# Fitting a helical minibinder to a polyketide cyclase family protein

How can a pair of helices cover a surface that mixes greasy side chains, exposed backbone and positive charge? Nonpolar groups need close packing, while polar groups need partners to replace the water they lose. The site that poses this problem belongs to a Bacteroidota protein of the polyketide cyclase / dehydrase and lipid transport family. Every structure and outcome here is a computer prediction, with nothing measured in a laboratory.

Target sequence: MGPTYYDMKKQISTSIRIETSPKVIWDILIDFNAYPEWNPFIRSISGKLTLGAKLKVALMGMNFKPQIMELIPNKSFIWLGHLGMKGLFDGEHKFHVIDNGDGSSTFEQSERFSGILVRLFSSSLDKNTKNGFIEMNEKLKLRAEHRSLSNDK

Starting minibinder, 81 residues: SKEEKEDMKKLKLLVKYIKIFSKKIQKMEKNGDDKDDIELMKSDMRFLIRAANKIMKKHPKNKLVKIYKKQIKEEAKKVLN

This is the structural model for those sequences.
């Protein structure tokens, strides 16, 4: 089969400027219990926030048990999951918080897809997943900046 | 058409994995595997079925669609309520 039609790779990446420190953004990202309150894309996360731990993640009618692959406070949070069985439809999801050095941050959200079924969903991935990232990014910005205005809490 | 031919290739692949997931769910239930893991596999199977339904809706008169729709219903009946 080789690196052919069925071994497609696809990456979706978004970014947004948020007028607050990385810590404010990070604290929202790791507060899993609050996700249903603000996140229209990732409806729930549960599990231990520990490198190598498996989480339970629900987004838009799908459920995953991804493994935390990277966890760098105030900077980077990466997980790797799959649909059904490994190699069929795999996703590496990354949250990346960049300190702009002026009191603001840039939040990047990306997913790298690979596997046999990626080509089947290529059009849907471009539209539905990217829009989901954008909606989440805007809600994260709103929540983070609101907390910043509330002065530290 | 070219789009219809491509869609039938996609549908064939989806039905293949729907059957594989159905078989795996049956084994997991027989083995008494973790309930959360079984529900996750069912959720993944439902996602594949939704994807197949979107394709079948585009080509309602295609003879292969008729066959695959029956096969999907049979597999869903076995493991998805």
């Amino acid at each position: 089969m080789g690196p052919t039609y069925y071994d497609m790779k696809k990456q979706i990446s978004t970014s947004i400027r948020i007028e607050t420190s990385p810590k404010v953004i990070w604290d929202i990202l790791i507060d899993f219990n609050a996700y249903p309150e603000w996140n229209p894309f990732i409806r729930s996360i549960s599990g231990k926030l520990t490198l190598g731990a498996k989480l339970k993640v629900a987004l838009m009618g799908m459920n995953f048990k991804p493994q935390i692959m990277e966890l760098i406070p105030n900077k980077s949070f990466i997980w790797l999951g799959h649909l059904g069985m490994k190699g069929l439809f795999d996703g590496e999801h990354k949250f990346h918080v960049i300190d702009n050095g002026d009191g603001s941050s840039t939040f990047e959200q990306s997913e790298r897809f690979s596997g046999i079924l990626v080509r089947l969903f290529s059009s849907s991935l471009d539209k539905n997943t990217k829009n989901g990232f954008i909606e989440m990014n805007e809600k994260l910005k709103l929540r983070a900046e609101h907390r910043s205005l509330s002065n530290d809490k | 058409s070219k789009e219809e031919k491509e869609d039938m290739k996609k549908l064939k692949l989806l039905v293949k994995y729907i059957k594989i997931f159905s078989k795996k769910i049956q084994k997991m239930e027989k083995n008494g595997d973790d309930k959360d893991d079984i529900e996750l596999m069912k959720s993944d199977m439902r996602f594949l079925i939704r994807a197949a339904n979107k394709i079948m809706k585009k080509h309602p008169k295609n003879k292969l669609v008729k066959i695959y729709k029956k096969q999907i219903k049979e597999e869903a009946k076995k493991v998805l309520n």

The binder's first helix lies against the target's helical Leu117 and Leu120 and a loop carrying Gly84, Met85 and Leu88. Its second helix meets the same loop, along with target Phe121 and the stretch from Met62 to Lys65. Each round alters the reference, meaning the best design so far, and is judged against it. Substitutions always refer to the binder.

## Both helices against the hydrophobic surface

Round 1 combines L14Q and D44Y, and the calculation strongly disfavors the pair. In the reference, binder Leu14 on the first helix rests on target Leu120, while binder Asp44 on the second lies against target Leu83 and hydrogen-bonds to the Gly84 backbone. The variant cannot be placed reliably on the target, and either substitution could be responsible.

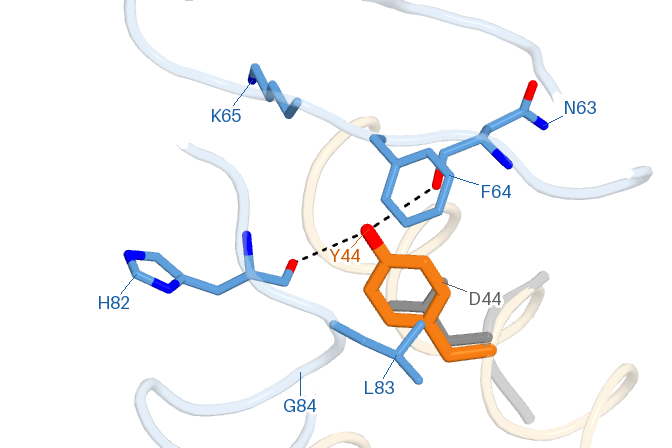
D44Y near target Asn63, Leu83 and Gly84, with the old side chain gray, the new one orange and target residues blue. The close-ups each come from a single predicted structure, whose polar contacts are dashed; the text goes by what most predictions agree on, which may be fewer bonds.

Round 2, F47Y, is predicted to be severely damaging. Binder Phe47, on the second helix, sits among target Met62, Leu83 and Phe121, and with tyrosine no dependable arrangement emerges. The added hydroxyl may be costly to bury among these nonpolar neighbors.

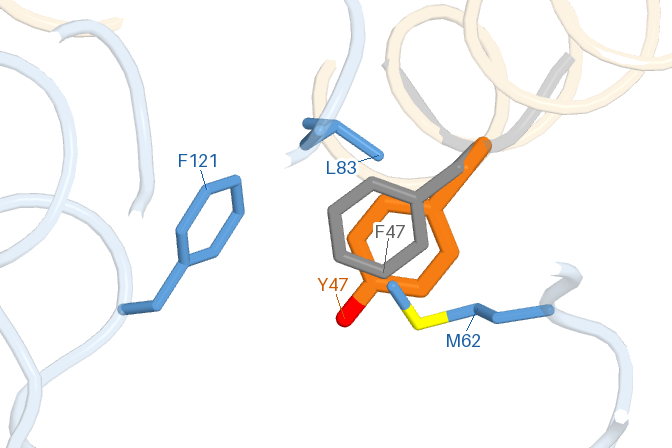
F47Y, with the variant laid onto the earlier design's pose beside target Met62, Leu83 and Phe121.

Round 3 pairs K10A with L40K and is disfavored by the calculation. On the first helix, Ala10 loses the steady contact that lysine makes with target Leu120. On the second, Lys40 touches target Asn63 and Phe64, whereas leucine touches Asn63 and Lys65. Lost packing and repulsion from target Lys65 are both plausible causes, but they cannot be separated.

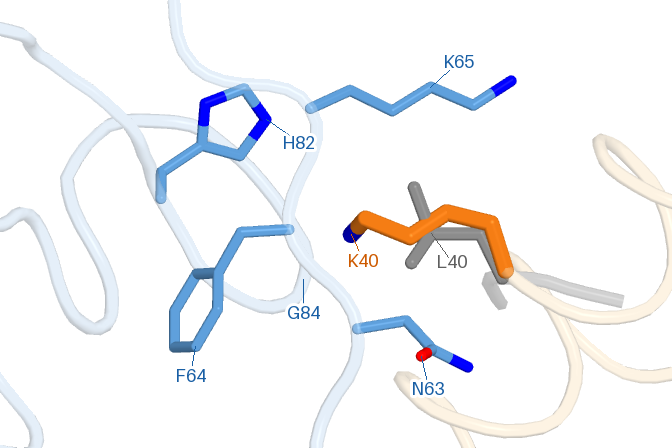
L40K beside target Asn63, Phe64 and Lys65.

Round 4 makes K10D, which is predicted to be advantageous. Binder Asp10 keeps the contact with target Leu120 and adds a salt bridge to target Arg119, while binder Leu13 gains contact with target Ile116. Reversing the charge probably turns an unfriendly neighbor into a partner. This design becomes the reference.

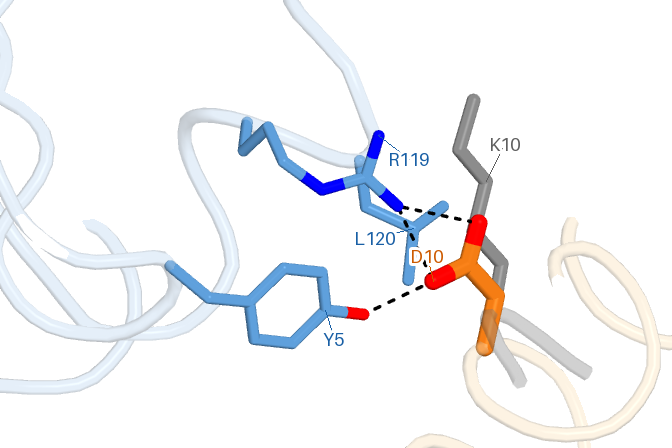
K10D with target Tyr5, Arg119 and Leu120.

In round 5, the calculation disfavors D44F. Binder Phe44 still meets target Leu83 and Gly84 and also reaches Leu88, but the hydrogen bond to the Gly84 backbone disappears, and binder Phe47 loses touch with target Leu83. Extra nonpolar surface apparently does not repay these losses.

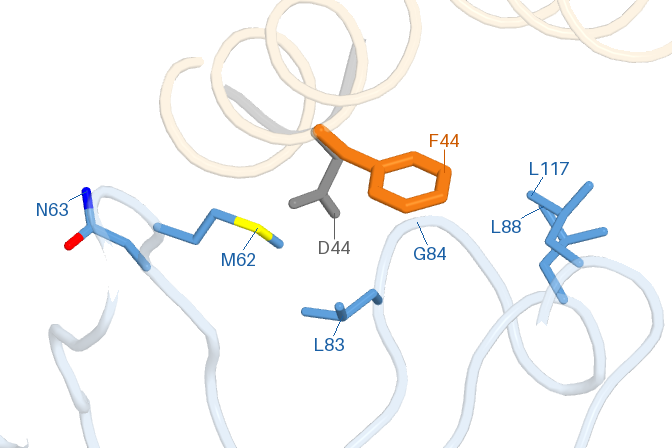
D44F among target Met62, Leu83, Gly84 and Leu88.

Round 6 tries L14V, and the predicted effect is damaging. The shorter valine only grazes target Leu120, and binder Leu13 loses target Ile116, although binder Arg50 gains a hydrogen bond to the backbone of target Gly61. Leucine's reach seems to help seat the first helix.

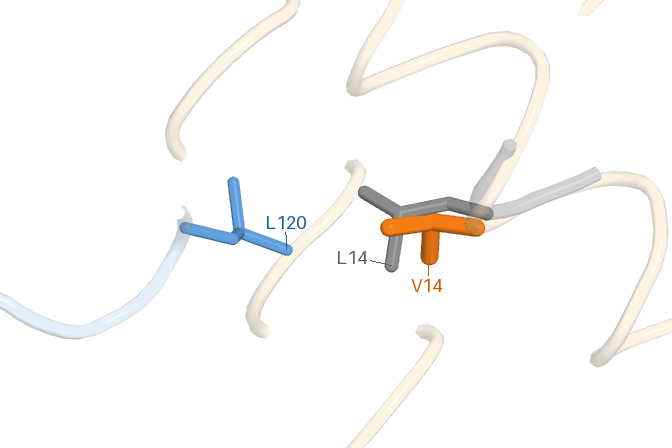
L14V opposite target Leu120.

Round 7 introduces F47R, which is predicted to be tolerated, leaving the design about level with the reference. The binder adopts a different pose, however. Its Arg47 leaves target Met62, Leu83 and Phe121 for a salt bridge with target Asp7 and contact with Ile116. The result therefore does not show that the original nonpolar patch accepts a charge. The reference keeps Phe47.

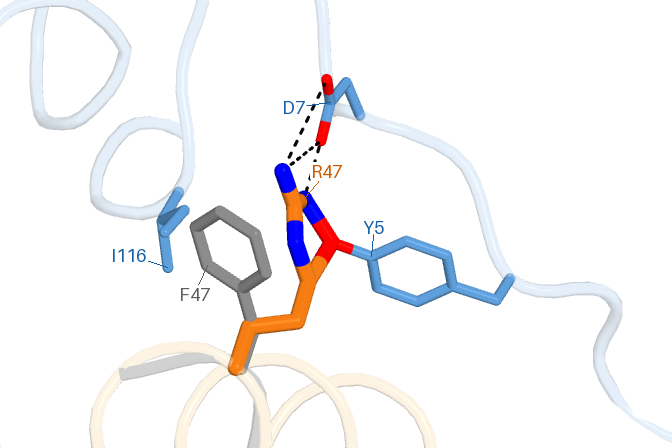
F47R, with the old binder laid onto the new pose near target Tyr5, Asp7 and Ile116.

## The contact face of the first helix

Round 8, L14E, is strongly disfavored by the calculation. Where binder Leu14 leans on target Leu120, the variant yields no trustworthy complex. A carboxylate is expensive to strip of water, which may explain why glutamate fares even worse than the short but nonpolar valine.

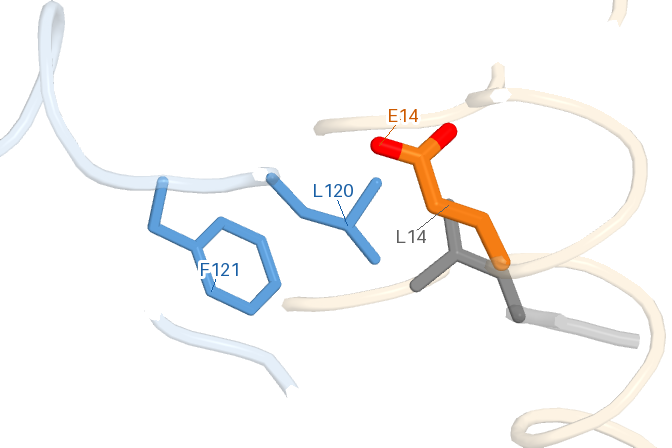
L14E near target Leu120 and Phe121.

Round 9 makes F21V and is predicted to be highly damaging. Binder Phe21 covers Gly84 and Leu88 of the target loop, and with valine the binder's placement becomes uncertain. Glycine leaves backbone exposed for a flat ring to lie on, a surface that valine probably cannot reach.

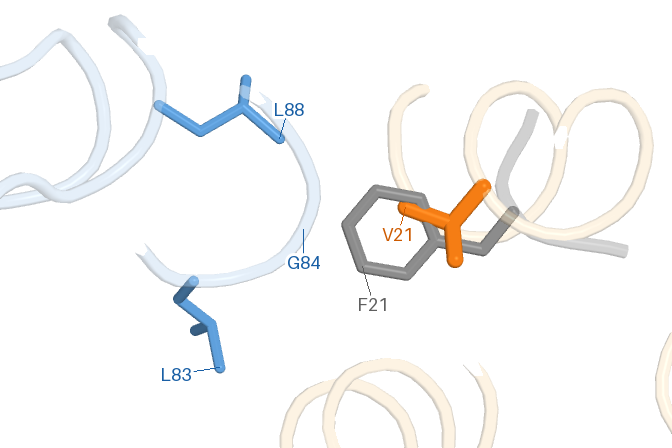
F21V beside target Leu83, Gly84 and Leu88.

Round 10 combines F21V with R50P, and the calculation heavily disfavors the result. Binder Arg50 only brushes target Gly61 and Met62 in the reference, and the variant has no reliable pose. Proline may disturb the second helix, but F21V alone already produces a loss of this kind.

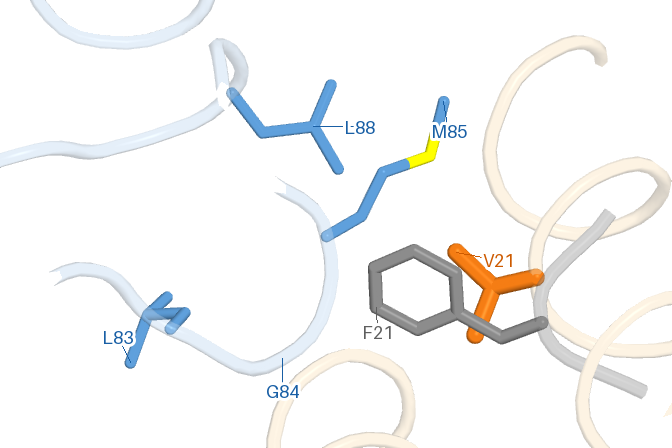
F21V with target Leu83, Gly84, Met85 and Leu88.

In round 11, L13F is predicted to be very damaging. Binder Leu13 nestles against target Ile116 and Leu117, whereas the phenylalanine variant finds no convincing fit. Both side chains are hydrophobic, so the likely difficulty is the larger, rigid ring.

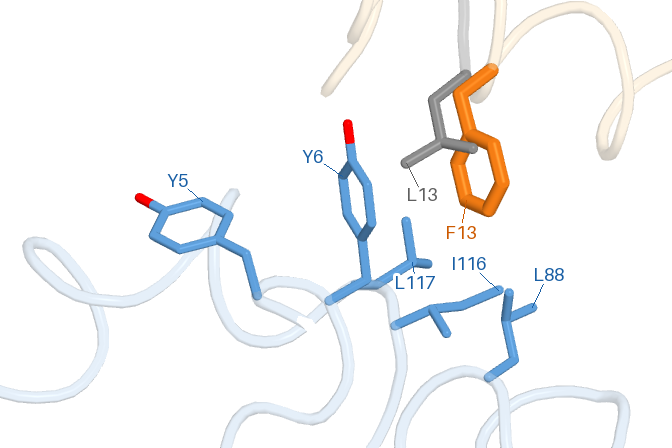
L13F among target Tyr5, Tyr6, Ile116 and Leu117.

## Along the target's strand and glycine loop

Round 12 brings D44H, which is favored by the calculation. Like aspartate, binder His44 contacts target Leu83 and Gly84 and hydrogen-bonds to the Gly84 backbone. It also bonds to the backbone of target Asn63 and lies against Phe64. Imidazole can both donate and accept hydrogen bonds, so it seems to link strand and loop in a way phenylalanine cannot. The reference now carries K10D and D44H.

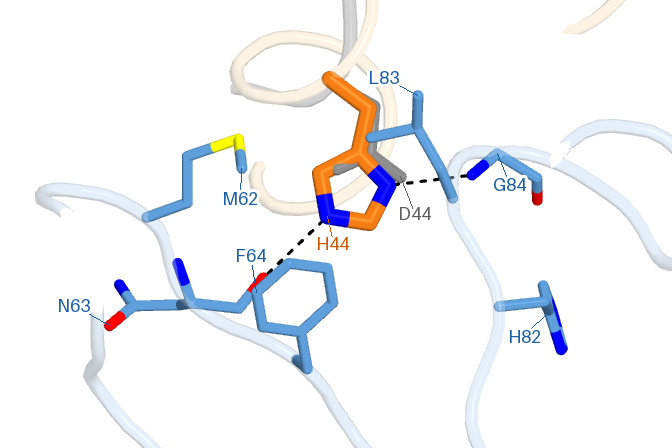
D44H with target Asn63, Phe64, Leu83 and Gly84.

Round 13 tests L40W, and the calculation disfavors it. Binder Trp40 retains leucine's contacts with target Asn63 and Lys65, spreads onto Phe64, His82 and Gly84, and hydrogen-bonds to the Asn63 backbone. Binder Tyr17 also gains target Met85. These added contacts do not explain the setback.

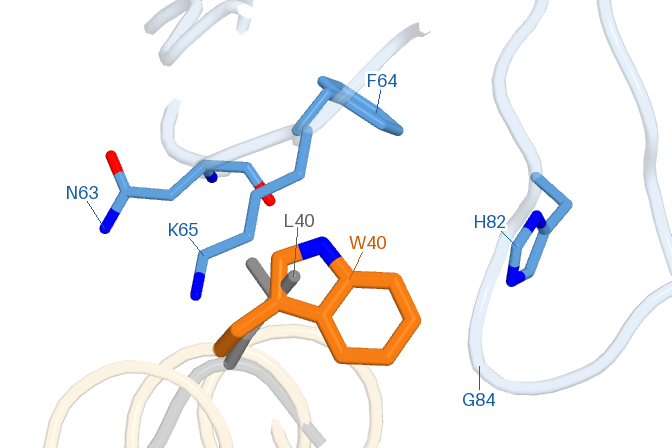
L40W beside target Asn63, Phe64, Lys65, His82 and Gly84.

For round 14, the substitution is F21Y, with a severely damaging predicted effect. Binder Tyr21 touches target Gly84, Met85 and Leu88, just as phenylalanine does in the current reference, and adds a hydrogen bond to the target Leu83 backbone. The contacts offer no clear cause, though burying the hydroxyl may cost more than that bond returns.

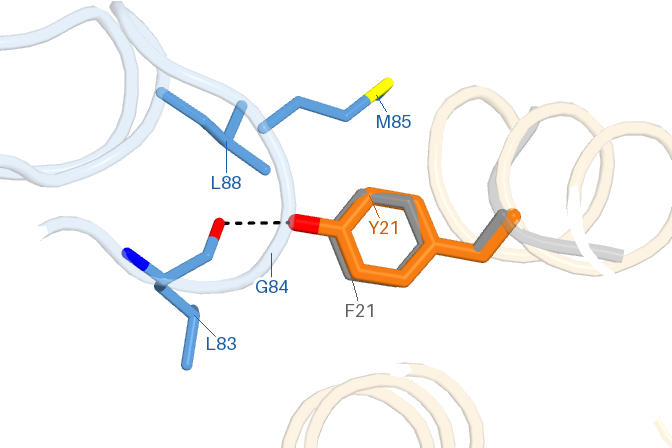
F21Y against target Leu83, Gly84, Met85 and Leu88.

Round 15 joins L40I with S43Q, a combination predicted to be advantageous. Binder Ile40 keeps leucine's contacts with target Asn63 and Lys65. A helical turn away, binder Ser43 has no consistent partner in the reference, but Gln43 reaches target Met62 and hydrogen-bonds to both the backbone and side chain of Asn63. Binder Asp34 and Asp36 also gain salt bridges to target Lys65. Glutamine's reach is an appealing explanation, although neither substitution is tested alone. Both enter the reference.

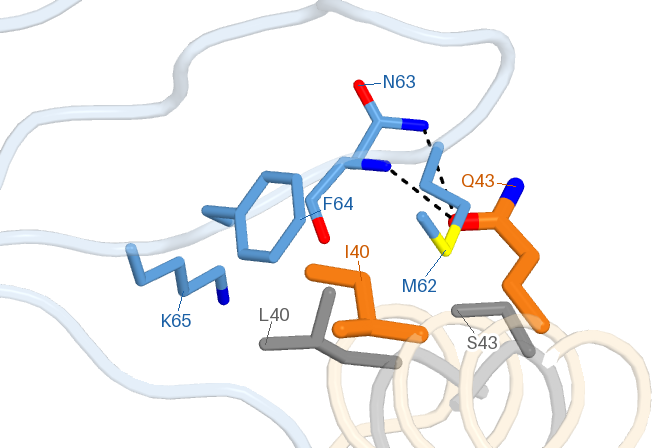
L40I and S43Q alongside target Met62, Asn63, Phe64 and Lys65.

Round 16, H44I, is sharply disfavored by the calculation. Binder Ile44 touches only target Leu83, giving up histidine's wider packing and its hydrogen bonds to the Asn63 and Gly84 backbones. Elsewhere, binder Tyr17 trades target Ile116 for Met85, binder Ile20 loses target Met85, and binder Asp34 loses its bridge to target Lys65. As with phenylalanine, a side chain unable to hydrogen-bond appears ill suited here.

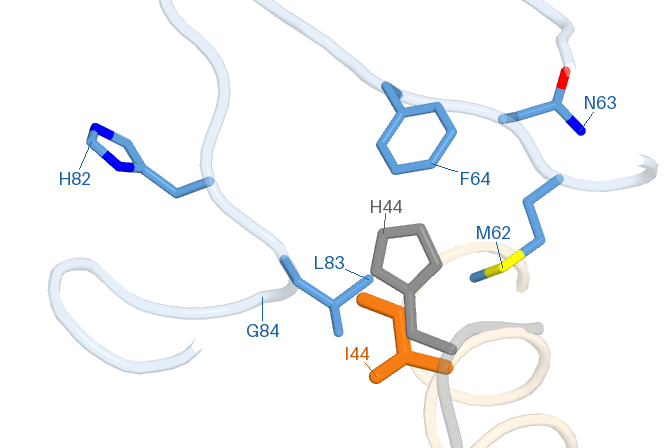
H44I among target Asn63, Phe64, Leu83 and Gly84.

## The interface as a whole

The best design is the one from round 15. It carries K10D, L40I, S43Q and D44H, and the calculation strongly favors it over the start.

Final sequence: SKEEKEDMKDLKLLVKYIKIFSKKIQKMEKNGDDKDDIEIMKQHMRFLIRAANKIMKKHPKNKLVKIYKKQIKEEAKKVLN

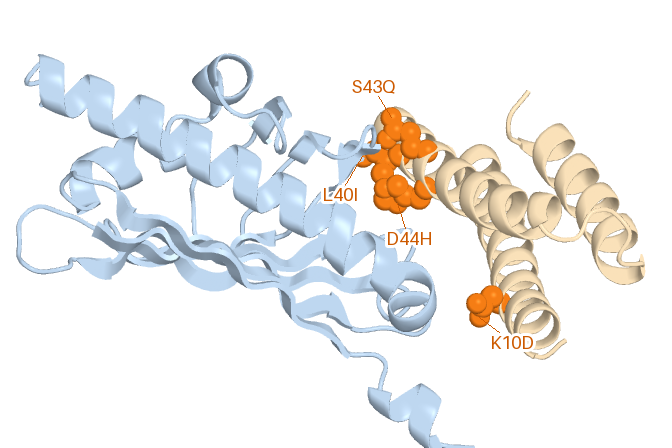
The whole final complex, with the target pale blue, the binder pale orange and side chains that differ from the start as orange spheres.

On the binder's first helix, the predictions favor closely fitted nonpolar side chains: leucine at 13 against target Ile116 and Leu117, leucine at 14 against target Leu120, and phenylalanine at 21 over the glycine loop. Beside them, aspartate at 10 complements target Arg119.

On the second helix, they favor side chains that hydrogen-bond to exposed target backbone while also packing against the surface. Histidine at 44 is the clearest case, and glutamine at 43 is favored together with isoleucine at 40. Binder Phe47 covers the patch around target Met62 and Phe121 in this pose. Binder Asp34, Asp36 and Asp37 pair with target Lys65 in the model, though no round tests them.

The predictions argue against shortening or charging binder position 14, enlarging 13 to phenylalanine or 40 to tryptophan, shrinking 21, adding a hydroxyl to the rings at 21 or 47, and making 44 purely nonpolar. Overall, they favor matching each patch in size and polarity over simply adding contacts.